# Exploring an antibody interface on a PadR regulator

The surface covered by this antibody Fv combined a helical patch, bearing exposed tyrosines and a pair of glycines, with a strand-and-loop region presenting tryptophan, proline and basic side chains. It belonged to a transcription regulator PadR N-terminal domain-containing protein from Micrococcaceae.

Target sequence: MDIWQWREEFARAALRYAVLAALSFRDAHGYQLLTYLKEKGFGNIKGGTLYPVLARMEDEGLLRHSWDTSNTGPARKILMLTDEGRSQVEIAERAWKDISLSLKMLTSTAA

Starting Fv: VH: EVQLVESGGGLVQPGRSLRLSCAASGFTFSSYSMHWVRQVPGKGLEWVSGIYEGEGGTGYVKSVKGRFTISRDNAKNSLYLQMNSLRAEDTALYYCVKALEEDGLEGYFDSWGQGTLVTVSS VL: DIQMTQSPSTLSASVGDRVTITCRASQSIDDMLAWYQQKPGKAPKFLIYKASTLYRGTPSRFSGSGDGTEFSLTISSLQPDDFATYYCLEDFGDSITFGQGTKVEIK

The two are predicted to dock like this:
């Protein structure tokens, strides 16, 4: 397994945190969020992976949506954090930092 | 078993109105987005309009926006398309379709009715 | 607006042939592509979604591939039941667009 394959495994594990972080700065359509995450280093994420994660996060009360019907074509969901979702951004960040530290302790232990 | 049965098609003159209905069964109707797709002679399939779960947002293809109105009655498991100011180019077989609900995937049409024919002609 | 172009428009083949149909998007649609089969006088039947995921009941001889702008539907060994018109569908961003169709005919 090369470095790229490891990065993909870690990116999948971080995806829910990445969604929280991205939406903490701006409400977005799902496809805008997908494009943004790809630009920020989640380049192998696919819409078929992201959209089910977004739906699950909404079912869990972390996200909500409003409908944008201002244009022609299908109605567009605009996704945003709920108050609960917003509170989870800092918790997820702390948890991620804690795991990273734990991994460092495992690899730096000499005896 | 999912069943979708369209009705209300027919022959009408340009400028007149028609209302299509779709009776749905075999699934929790209110939980799914519902759509109309038409098949125009000499052309393939064209998405016309959609209404999202729980009487959420509505959408229309550019050529029908302002003339057609999609609606649903979740208590009656029914989908409707009110078609006003009909034109010859609206002539098509109109399908009632149910979108797949796979955790936020709402635009894949997994169940289709038999279609109801609308002919707009002088 | 996203445009979907299928090729070929018509394909003649024999039972047992390996058949490949392509669908090209005018801009990236990631993996947000579906395939449908339609026989004369019948409604379209849902075959594949997310570019490569078989819908329940789709025979295993069907496969889908592609990502971004180029997609294909392959039938590994054509059966008599497979002579039909095939449509791709994109459901990305602000549009839902069908390709113009590919008719698979008996040679």
């Amino acid at each position: 397994m090369d470095i790229w394959q490891w990065r993909e495994e870690f990116a999948r594990a971080a995806l829910r945190y990445a969604v929280l972080a991205a939406l903490s700065f701006r409400d977005a359509h799902g496809y805008q969020l997908l494009t943004y995450l790809k630009e920020k280093g989640f380049g192998n994420i696919k819409g078929g992976t992201l959209y089910p994660v977004l739906a699950r996060m909404e079912d869990e009360g972390l996200l909500r949506h409003s409908w944008d019907t201002s244009n022609t074509g299908p109605a567009r969901k605009i996704l945003m954090l709920t108050d609960e979702g917003r509170s989870q951004v800092e918790i997820a960040e702390r948890a991620w930092k804690d795991i990273s530290l734990s991994l460092k302790m495992l690899t730096s232990t000499a005896a | 078993e999912v069943q979708l049965v369209e009705s209300g098609g027919g022959l009408v003159q340009p400028g007149r109105s028609l209302r299509l209905s779709c009776a749905a069964s075999g699934f929790t109707f209110s939980s799914y987005s519902m759509h109309w797709v038409r098949q125009v002679p000499g052309k393939g399939l064209e998405w016309v309009s959609g209404i999202y779960e729980g009487e959420g947002g509505t959408g229309y293809v550019k050529s029908v926006k302002g003339r057609f109105t999609i609606s649903r009655d979740n208590a009656k498991n029914s989908l409707y398309l009110q078609m006003n100011s009909l034109r010859a180019e609206d002539t098509a077989l109109y399908y009632c379709v149910k979108a797949l609900e796979e955790d936020g995937l709402e635009g894949y049409f997994d169940s289709w009715g038999q279609g109801t024919l609308v002919t707009v002609s002088s | 607006d996203i445009q979907m172009t299928q090729s070929p428009s018509t394909l003649s083949a024999s039972v047992g042939d390996r058949v490949t149909i392509t669908c090209r998007a005018s801009q990236s649609i990631d993996d947000m592509l579906a395939w449908y089969q339609q026989k004369p006088g019948k409604a379209p039947k849902f075959l594949i979604y997310k570019a490569s995921t078989l819908y329940r009941g789709t025979p295993s001889r069907f496969s889908g591939s592609g990502d971004g702008t180029e997609f294909s539907l392959t039938i590994s060994s054509l059966q008599p039941d497979d002579f039909a018109t095939y449509y791709c569908l994109e459901d990305f961003g602000d549009s839902i667009t069908f390709g113009q169709g590919t008719k698979v005919e008996i040679k």

Numbering runs sequentially along each chain and follows no antibody scheme. However plausible they seem, all structures and binding effects here were computed, not measured.

At the start, light-chain CDR-L1 lay against target K46, G47 and G48, while CDR-L3 met target Y31 and P74. Heavy-chain CDR-H2 and nearby framework covered parts of the target stretch from W67 to A75, and CDR-H3 reached target Y51, P52 and K77. Each mutant was made from, and compared with, the best design so far, called the baseline.

## 1. Heavy-chain G57W; light-chain D30E, M32L, G93R

According to the prediction, these substitutions made the binder far worse at holding the target, and the starting design was kept. Light-chain D30 had formed a salt bridge with target K38, and light-chain M32 had rested on target G47 and Y51. The mutant could not be placed reliably. Large side chains in place of the glycines may have crowded the interface, but no substitution could be singled out.

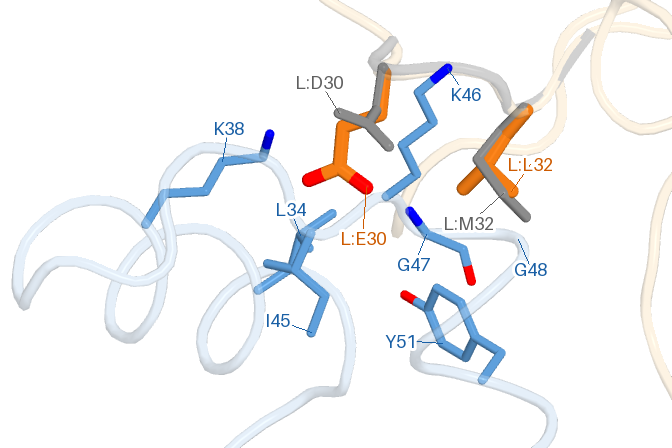
Light-chain D30E and M32L are overlaid on the earlier pose near target K38, G47 and Y51, with old side chains gray, new ones orange and target residues blue. Here and below, any dashes link polar atoms that lie close in one sampled model; the text follows the consensus of the predictions, so the two can differ.

## 2. Heavy-chain G57A, L105F; light-chain D91S, D94N

For this combination, predicted binding improved, and the mutant became the baseline. Light-chain S91 formed a hydrogen bond to target R76, where the aspartate had found no steady partner. Light-chain N94 kept the hydrogen bond to target Y31, though not the packing.

Heavy-chain A57 settled against target W67, which the glycine had only grazed, and heavy-chain F105 took over the leucine's contact with target Y51. Heavy-chain Y52 also gained a hydrogen bond to the backbone of target A75. Closer packing and better polar pairing may both have helped, but the credit belonged to the set.

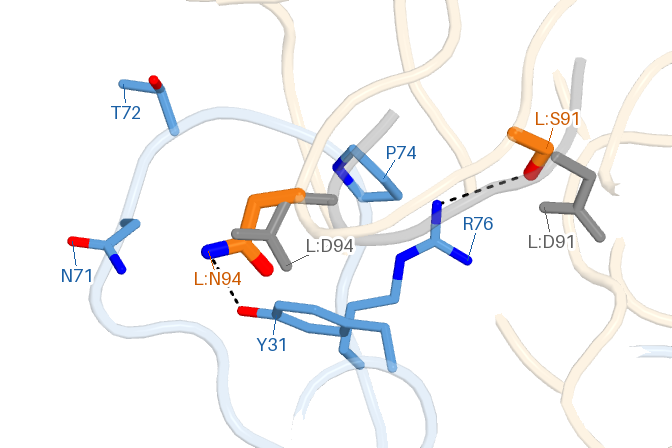
Light-chain D94N and D91S are shown with target Y31, P74 and R76.

## 3. Light-chain D30N

In the D30N mutant, modelled binding was stronger than in the baseline, and the substitution was carried forward. Asparagine preserved the packing against target L34 and K46 and the hydrogen bond to the backbone of target G47. It gave up the salt bridge to target K38 but bonded to the backbone of target I45. Nearby, light-chain D31 gained packing against target G47, and light-chain D67 a hydrogen bond to target N44.

An amide can donate hydrogen bonds as well as accept them, so it may have suited this exposed backbone better than a carboxylate did.

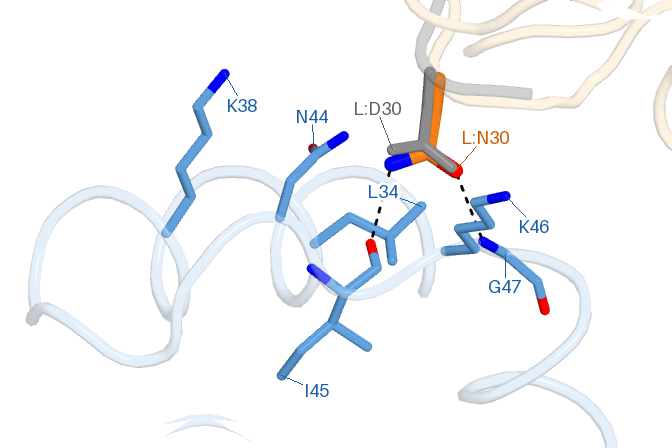
Light-chain D30N is shown beside target K38, I45, K46 and G47.

## 4. Heavy-chain Y52W, G59S, G104Y; light-chain N30S

Here the substitutions sharply lowered predicted binding and were discarded. Heavy-chain Y104 spread across target Y51, L54, A55, K77 and L79, and heavy-chain S59 bonded to the target backbone at G73 and A75. However, heavy-chain W52 lacked the tyrosine's hydrogen bond to target A75, heavy-chain Y60 lost its backbone pairing with target G73, and light-chain S30 retained only the bond to target G47. The new contacts apparently could not make up for disturbing the established ones.

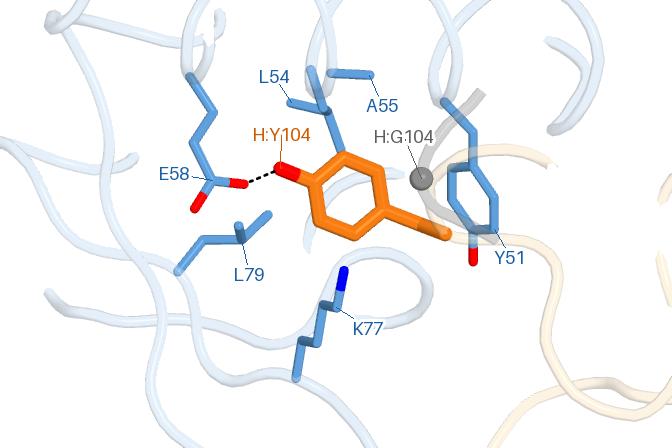
Heavy-chain G104Y is shown among target Y51, L54, E58 and K77.

## 5. Light-chain K50R, S91A, F92Y, G93P

The prediction had this mutant holding the target far less well, so the baseline stood. Light-chain A91 and P93 lost the hydrogen bonds to target R76, and light-chain Y92 no longer rested on target Y31. Light-chain R50 and P93 gained packing against target G48 and Y31, respectively, while light-chain N30 lost much of its hold. Removing a hydroxyl and constraining the backbone with proline may together have spoiled the fit of CDR-L3.

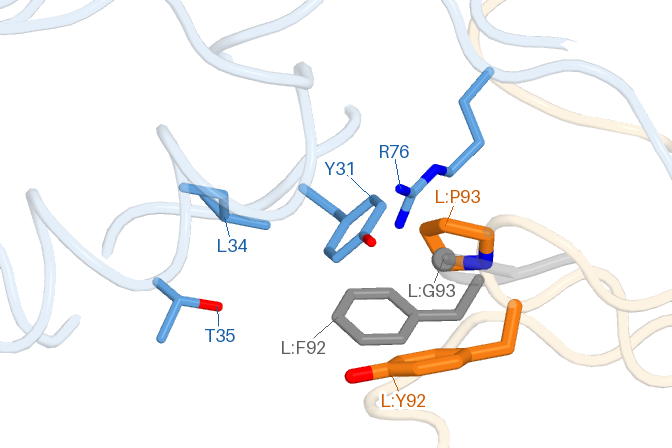
Light-chain G93P and F92Y appear with target Y31, L34 and R76.

## 6. Heavy-chain Y52Q

For Y52Q, computed binding weakened relative to the baseline, which was retained. Glutamine still touched target W67 and bonded to the backbone of target A75, but no longer packed against that alanine. New CDR-H3 contacts with target L54, A55 and K77 did not compensate. Since the hydrogen bond survived, the broad face of the tyrosine ring probably mattered.

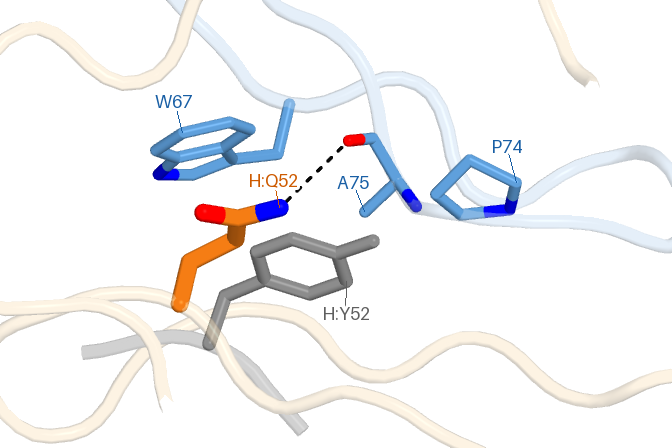
Heavy-chain Y52Q appears with target W67, P74 and A75.

## 7. Heavy-chain T58D, D103S; light-chain K50L, F92Y

In this mutant, the expected bond with the target was weaker, and the baseline stayed. Heavy-chain S103 only brushed target P52, where the aspartate had packed, and heavy-chain position 58 remained peripheral. Light-chain L50 lay against target G47 and G48, and light-chain Y92 kept the contact with target Y31. Although heavy-chain E53 gained hydrogen bonds to target H65 and W67, light-chain N30 lost its bonds to the target backbone. The losses in CDR-H3 and CDR-L1 may have outweighed the gains.

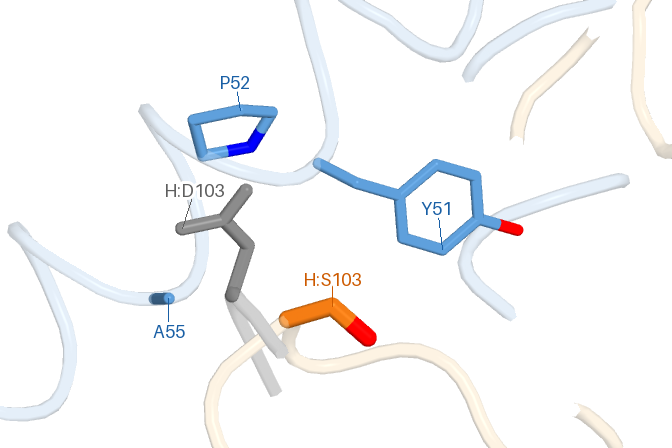
Heavy-chain D103S is drawn near target Y51, P52 and A55.

## 8. Light-chain S95L

Here S95L greatly lowered predicted binding and was dropped. The serine's backbone had hydrogen-bonded to target R76, whereas leucine made only glancing contact with target P74 and R76. Light-chain contacts with target N44, I45 and G47 were lost too. A bulky side chain may have displaced the loop, which would explain how a side-chain change broke a backbone bond.

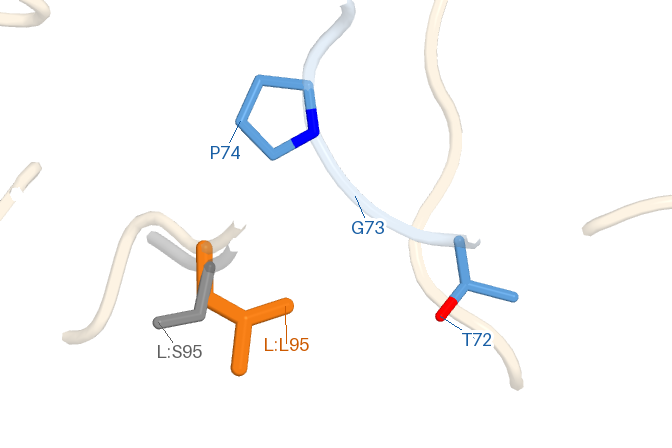
Light-chain S95L is drawn beside target T72, G73 and P74.

## 9. Light-chain N30Y

According to the prediction, N30Y left the binder about as good at holding the target, so asparagine stayed. Tyrosine leaned on target L34 and K38 and gave up the hydrogen bonds to target I45 and G47. Light-chain M32 gained contact with target G47, while heavy-chain F105 lost target Y51. Packing may have replaced hydrogen bonding, suggesting that the earlier benefit of D30N came partly from removing the charge.

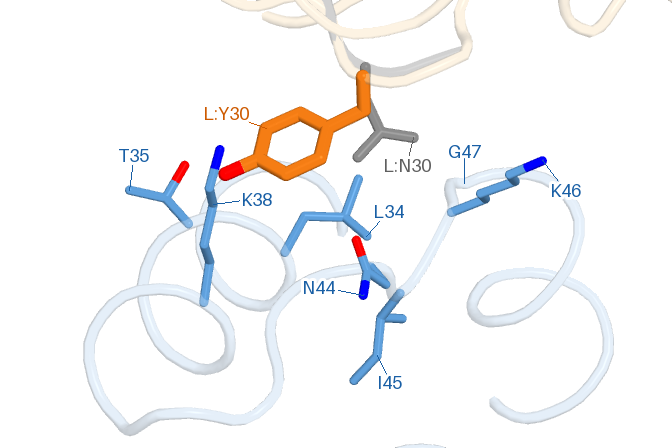
Light-chain N30Y is shown with target L34, K38, I45 and G47.

## 10. Heavy-chain Y52L, G104D; light-chain D31W, M32I

For this set, predicted binding fell far below the baseline, and nothing was kept. The substitutions removed the heavy-chain Y52 ring from target W67 and A75, light-chain D31 from target K46 through G48, and light-chain M32 from target Y51. No trustworthy pose emerged, so the damage could not be traced to particular contacts.

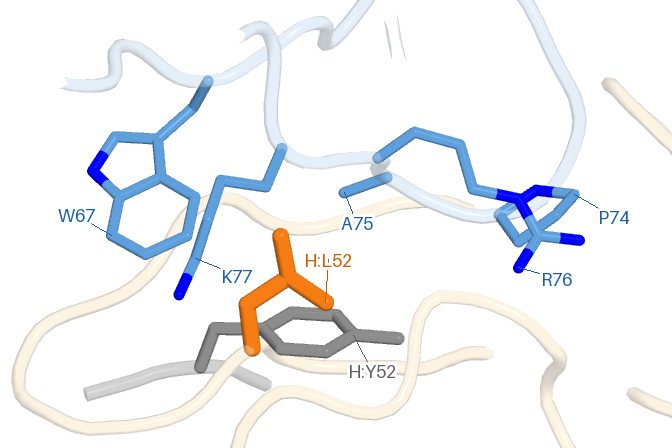
Heavy-chain Y52L is shown near target W67, P74 and A75.

## 11. Heavy-chain F105Y; light-chain D31E, G93S, N94R

In this mutant, modelled binding was about as strong as in the baseline, which remained in place. Light-chain E31 preserved the hydrogen bonds to the backbone of target G47 and G48. Light-chain S93 kept its backbone bond to target R76 and added packing against target Y31, while light-chain R94 bonded to target N71 instead of Y31. Heavy-chain Y105 traded packing against target Y51 for a bond to the backbone of target G48. These exchanges seemed to balance out.

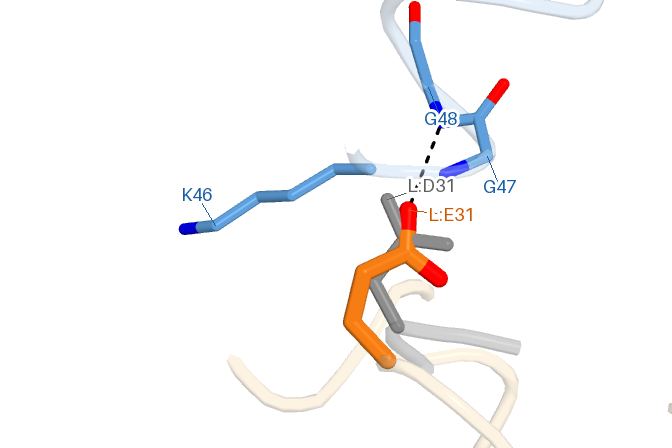
Light-chain D31E appears beside target K46, G47 and G48.

## 12. Heavy-chain Y52N

Here Y52N lowered computed binding and was not adopted. Asparagine reached target W67 but lost both packing and hydrogen bonding at target A75. CDR-H3 gained contacts, while light-chain D67 lost its bond to target N44. As with glutamine, an amide seemed a poor replacement for the tyrosine ring.

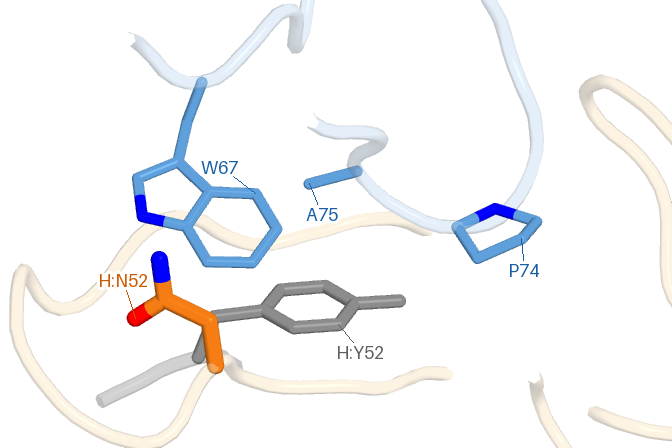
Heavy-chain Y52N is drawn with target W67, P74 and A75.

## 13. Heavy-chain E55S, G107K; light-chain G93V, S95V

These substitutions were predicted to make the binder much worse at holding the target, leaving the baseline unchanged. Light-chain G93 and S95 had bonded through their backbones to target R76, while heavy-chain E55 and G107 had skimmed target W67 and R76, respectively. Branched valines could have distorted CDR-L3, and lysine could have repelled the arginine, but without a dependable pose both ideas remained conjecture.

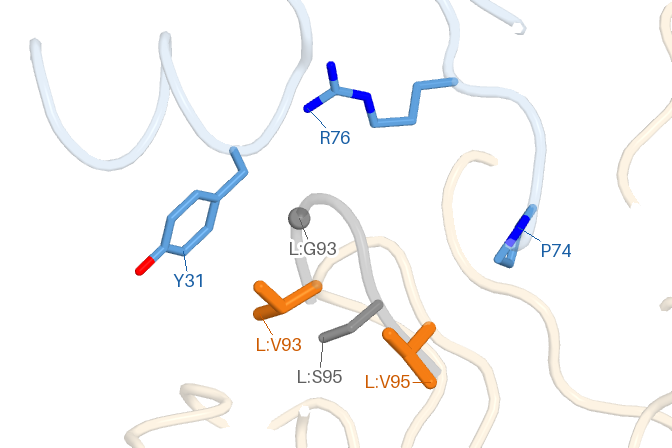
Light-chain G93V and S95V are shown with target Y31, P74 and R76.

## 14. Heavy-chain E53I, G59P, G107D; light-chain D31E

For this combination, expected binding weakened greatly, and the baseline was kept. Heavy-chain D107 gained a salt bridge to target R76, light-chain E31 kept the bonds to target G47 and G48, and heavy-chain I53 found no lasting contact. Heavy-chain P59 pressed against target P74 and A75, while heavy-chain Y52 and Y60 lost their hydrogen bonds to that loop and heavy-chain A57 left target W67. Proline may have unsettled this region, although its effect was not isolated.

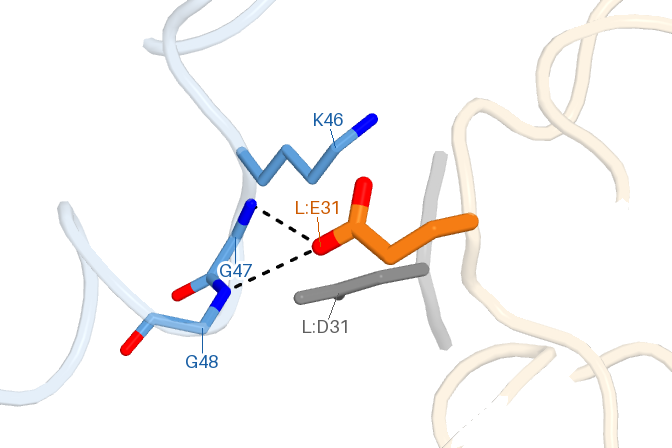
Light-chain D31E is drawn near target K46, G47 and G48.

## 15. Heavy-chain D103L, G104Y; light-chain G93D, S95G

In this mutant, the predicted bond with the target was far weaker, and the substitutions were set aside. Heavy-chain Y104 engaged target A55, E58, K77 and L79, and light-chain D93 engaged target Y31. Yet the pose shifted: heavy-chain L103 lost target P52, light-chain G95 lost the bond to target R76, and light-chain N30 let go of target L34, I45 and K46. Accommodating the new side chains may have pulled the Fv off its earlier footing.

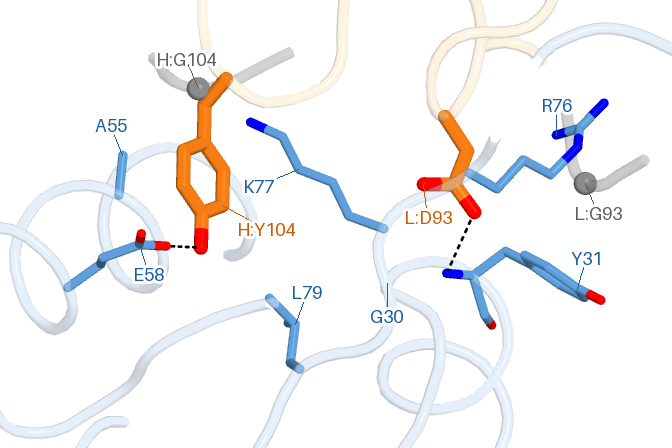
Heavy-chain G104Y and light-chain G93D appear with target Y31, E58, R76 and K77.

## 16. Light-chain D31Y

Here D31Y steeply lowered modelled binding, so aspartate stayed. The bonds from this position to target G47 and G48 persisted, but packing against target K46 disappeared. Neighbouring light-chain N30 also lost that lysine, along with its bonds to the target backbone. The ring may have been too bulky here, and an acidic group may have better suited the nearby lysine.

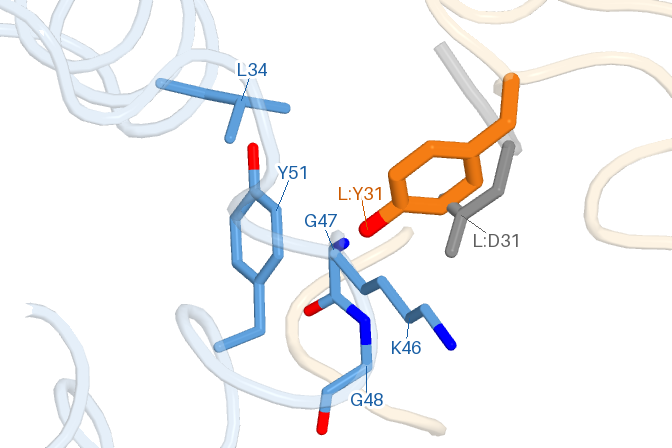
Light-chain D31Y is shown with target K46, G47, G48 and Y51.

## 17. Heavy-chain E53D, G104A; light-chain S91P, F92R

According to the prediction, this set made the binder far worse at holding the target, and it was discarded. Both heavy-chain positions had been marginal contacts, whereas light-chain S91 had bonded to target R76 and light-chain F92 had rested on target Y31. Disruption of CDR-L3 was therefore a reasonable guess, but the mutant's placement was too uncertain to confirm it.

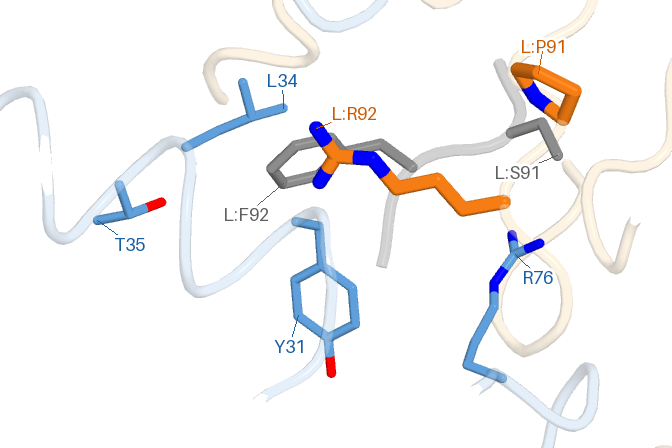
Light-chain F92R and S91P are overlaid on the earlier pose near target Y31, L34 and R76.

## The final design and what the target favored

The best design was mutant 3, carrying heavy-chain G57A and L105F with light-chain D30N, D91S and D94N. Its predicted binding was far better than that of the starting Fv, and its interface was modelled with moderate confidence.

Final Fv: VH: EVQLVESGGGLVQPGRSLRLSCAASGFTFSSYSMHWVRQVPGKGLEWVSGIYEGEGATGYVKSVKGRFTISRDNAKNSLYLQMNSLRAEDTALYYCVKALEEDGFEGYFDSWGQGTLVTVSS VL: DIQMTQSPSTLSASVGDRVTITCRASQSINDMLAWYQQKPGKAPKFLIYKASTLYRGTPSRFSGSGDGTEFSLTISSLQPDDFATYYCLESFGNSITFGQGTKVEIK

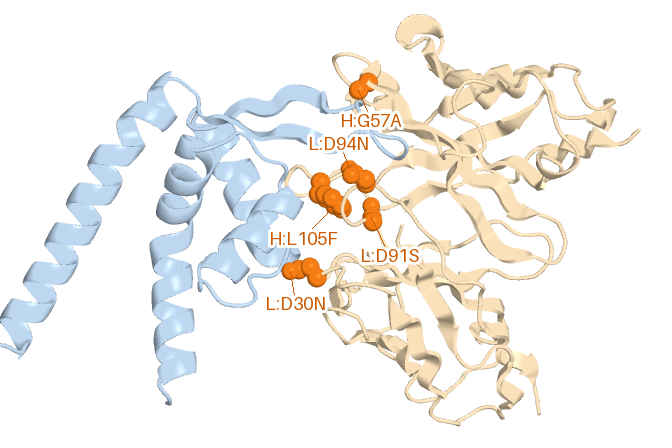
The final complex is shown with the target pale blue, the binder pale orange and side chains that differ from the start as orange spheres.

On the heavy chain, the predictions favored tyrosine at position 52 against target W67 and A75, where amide replacements fell short. Small A57 beside target W67 and aromatic F105 on target Y51 belonged to an improving set, though neither was tested alone.

On the light chain, they favored a neutral residue at position 30, either asparagine or tyrosine, and an acidic one at 31, facing target K46 through G48. Around target R76, they favored small residues at light-chain positions 91, 93 and 95, offering a serine hydroxyl and backbone hydrogen bonds, with light-chain F92 against target Y31.

The predictions argued most clearly against large rings or bulky hydrophobic groups at light-chain positions 31 and 95. Loop prolines and tyrosine at heavy-chain position 104 also fared badly, though only in combinations. Added contacts, even a salt bridge, brought no predicted gain when the existing hydrogen bonds to the target backbone were lost.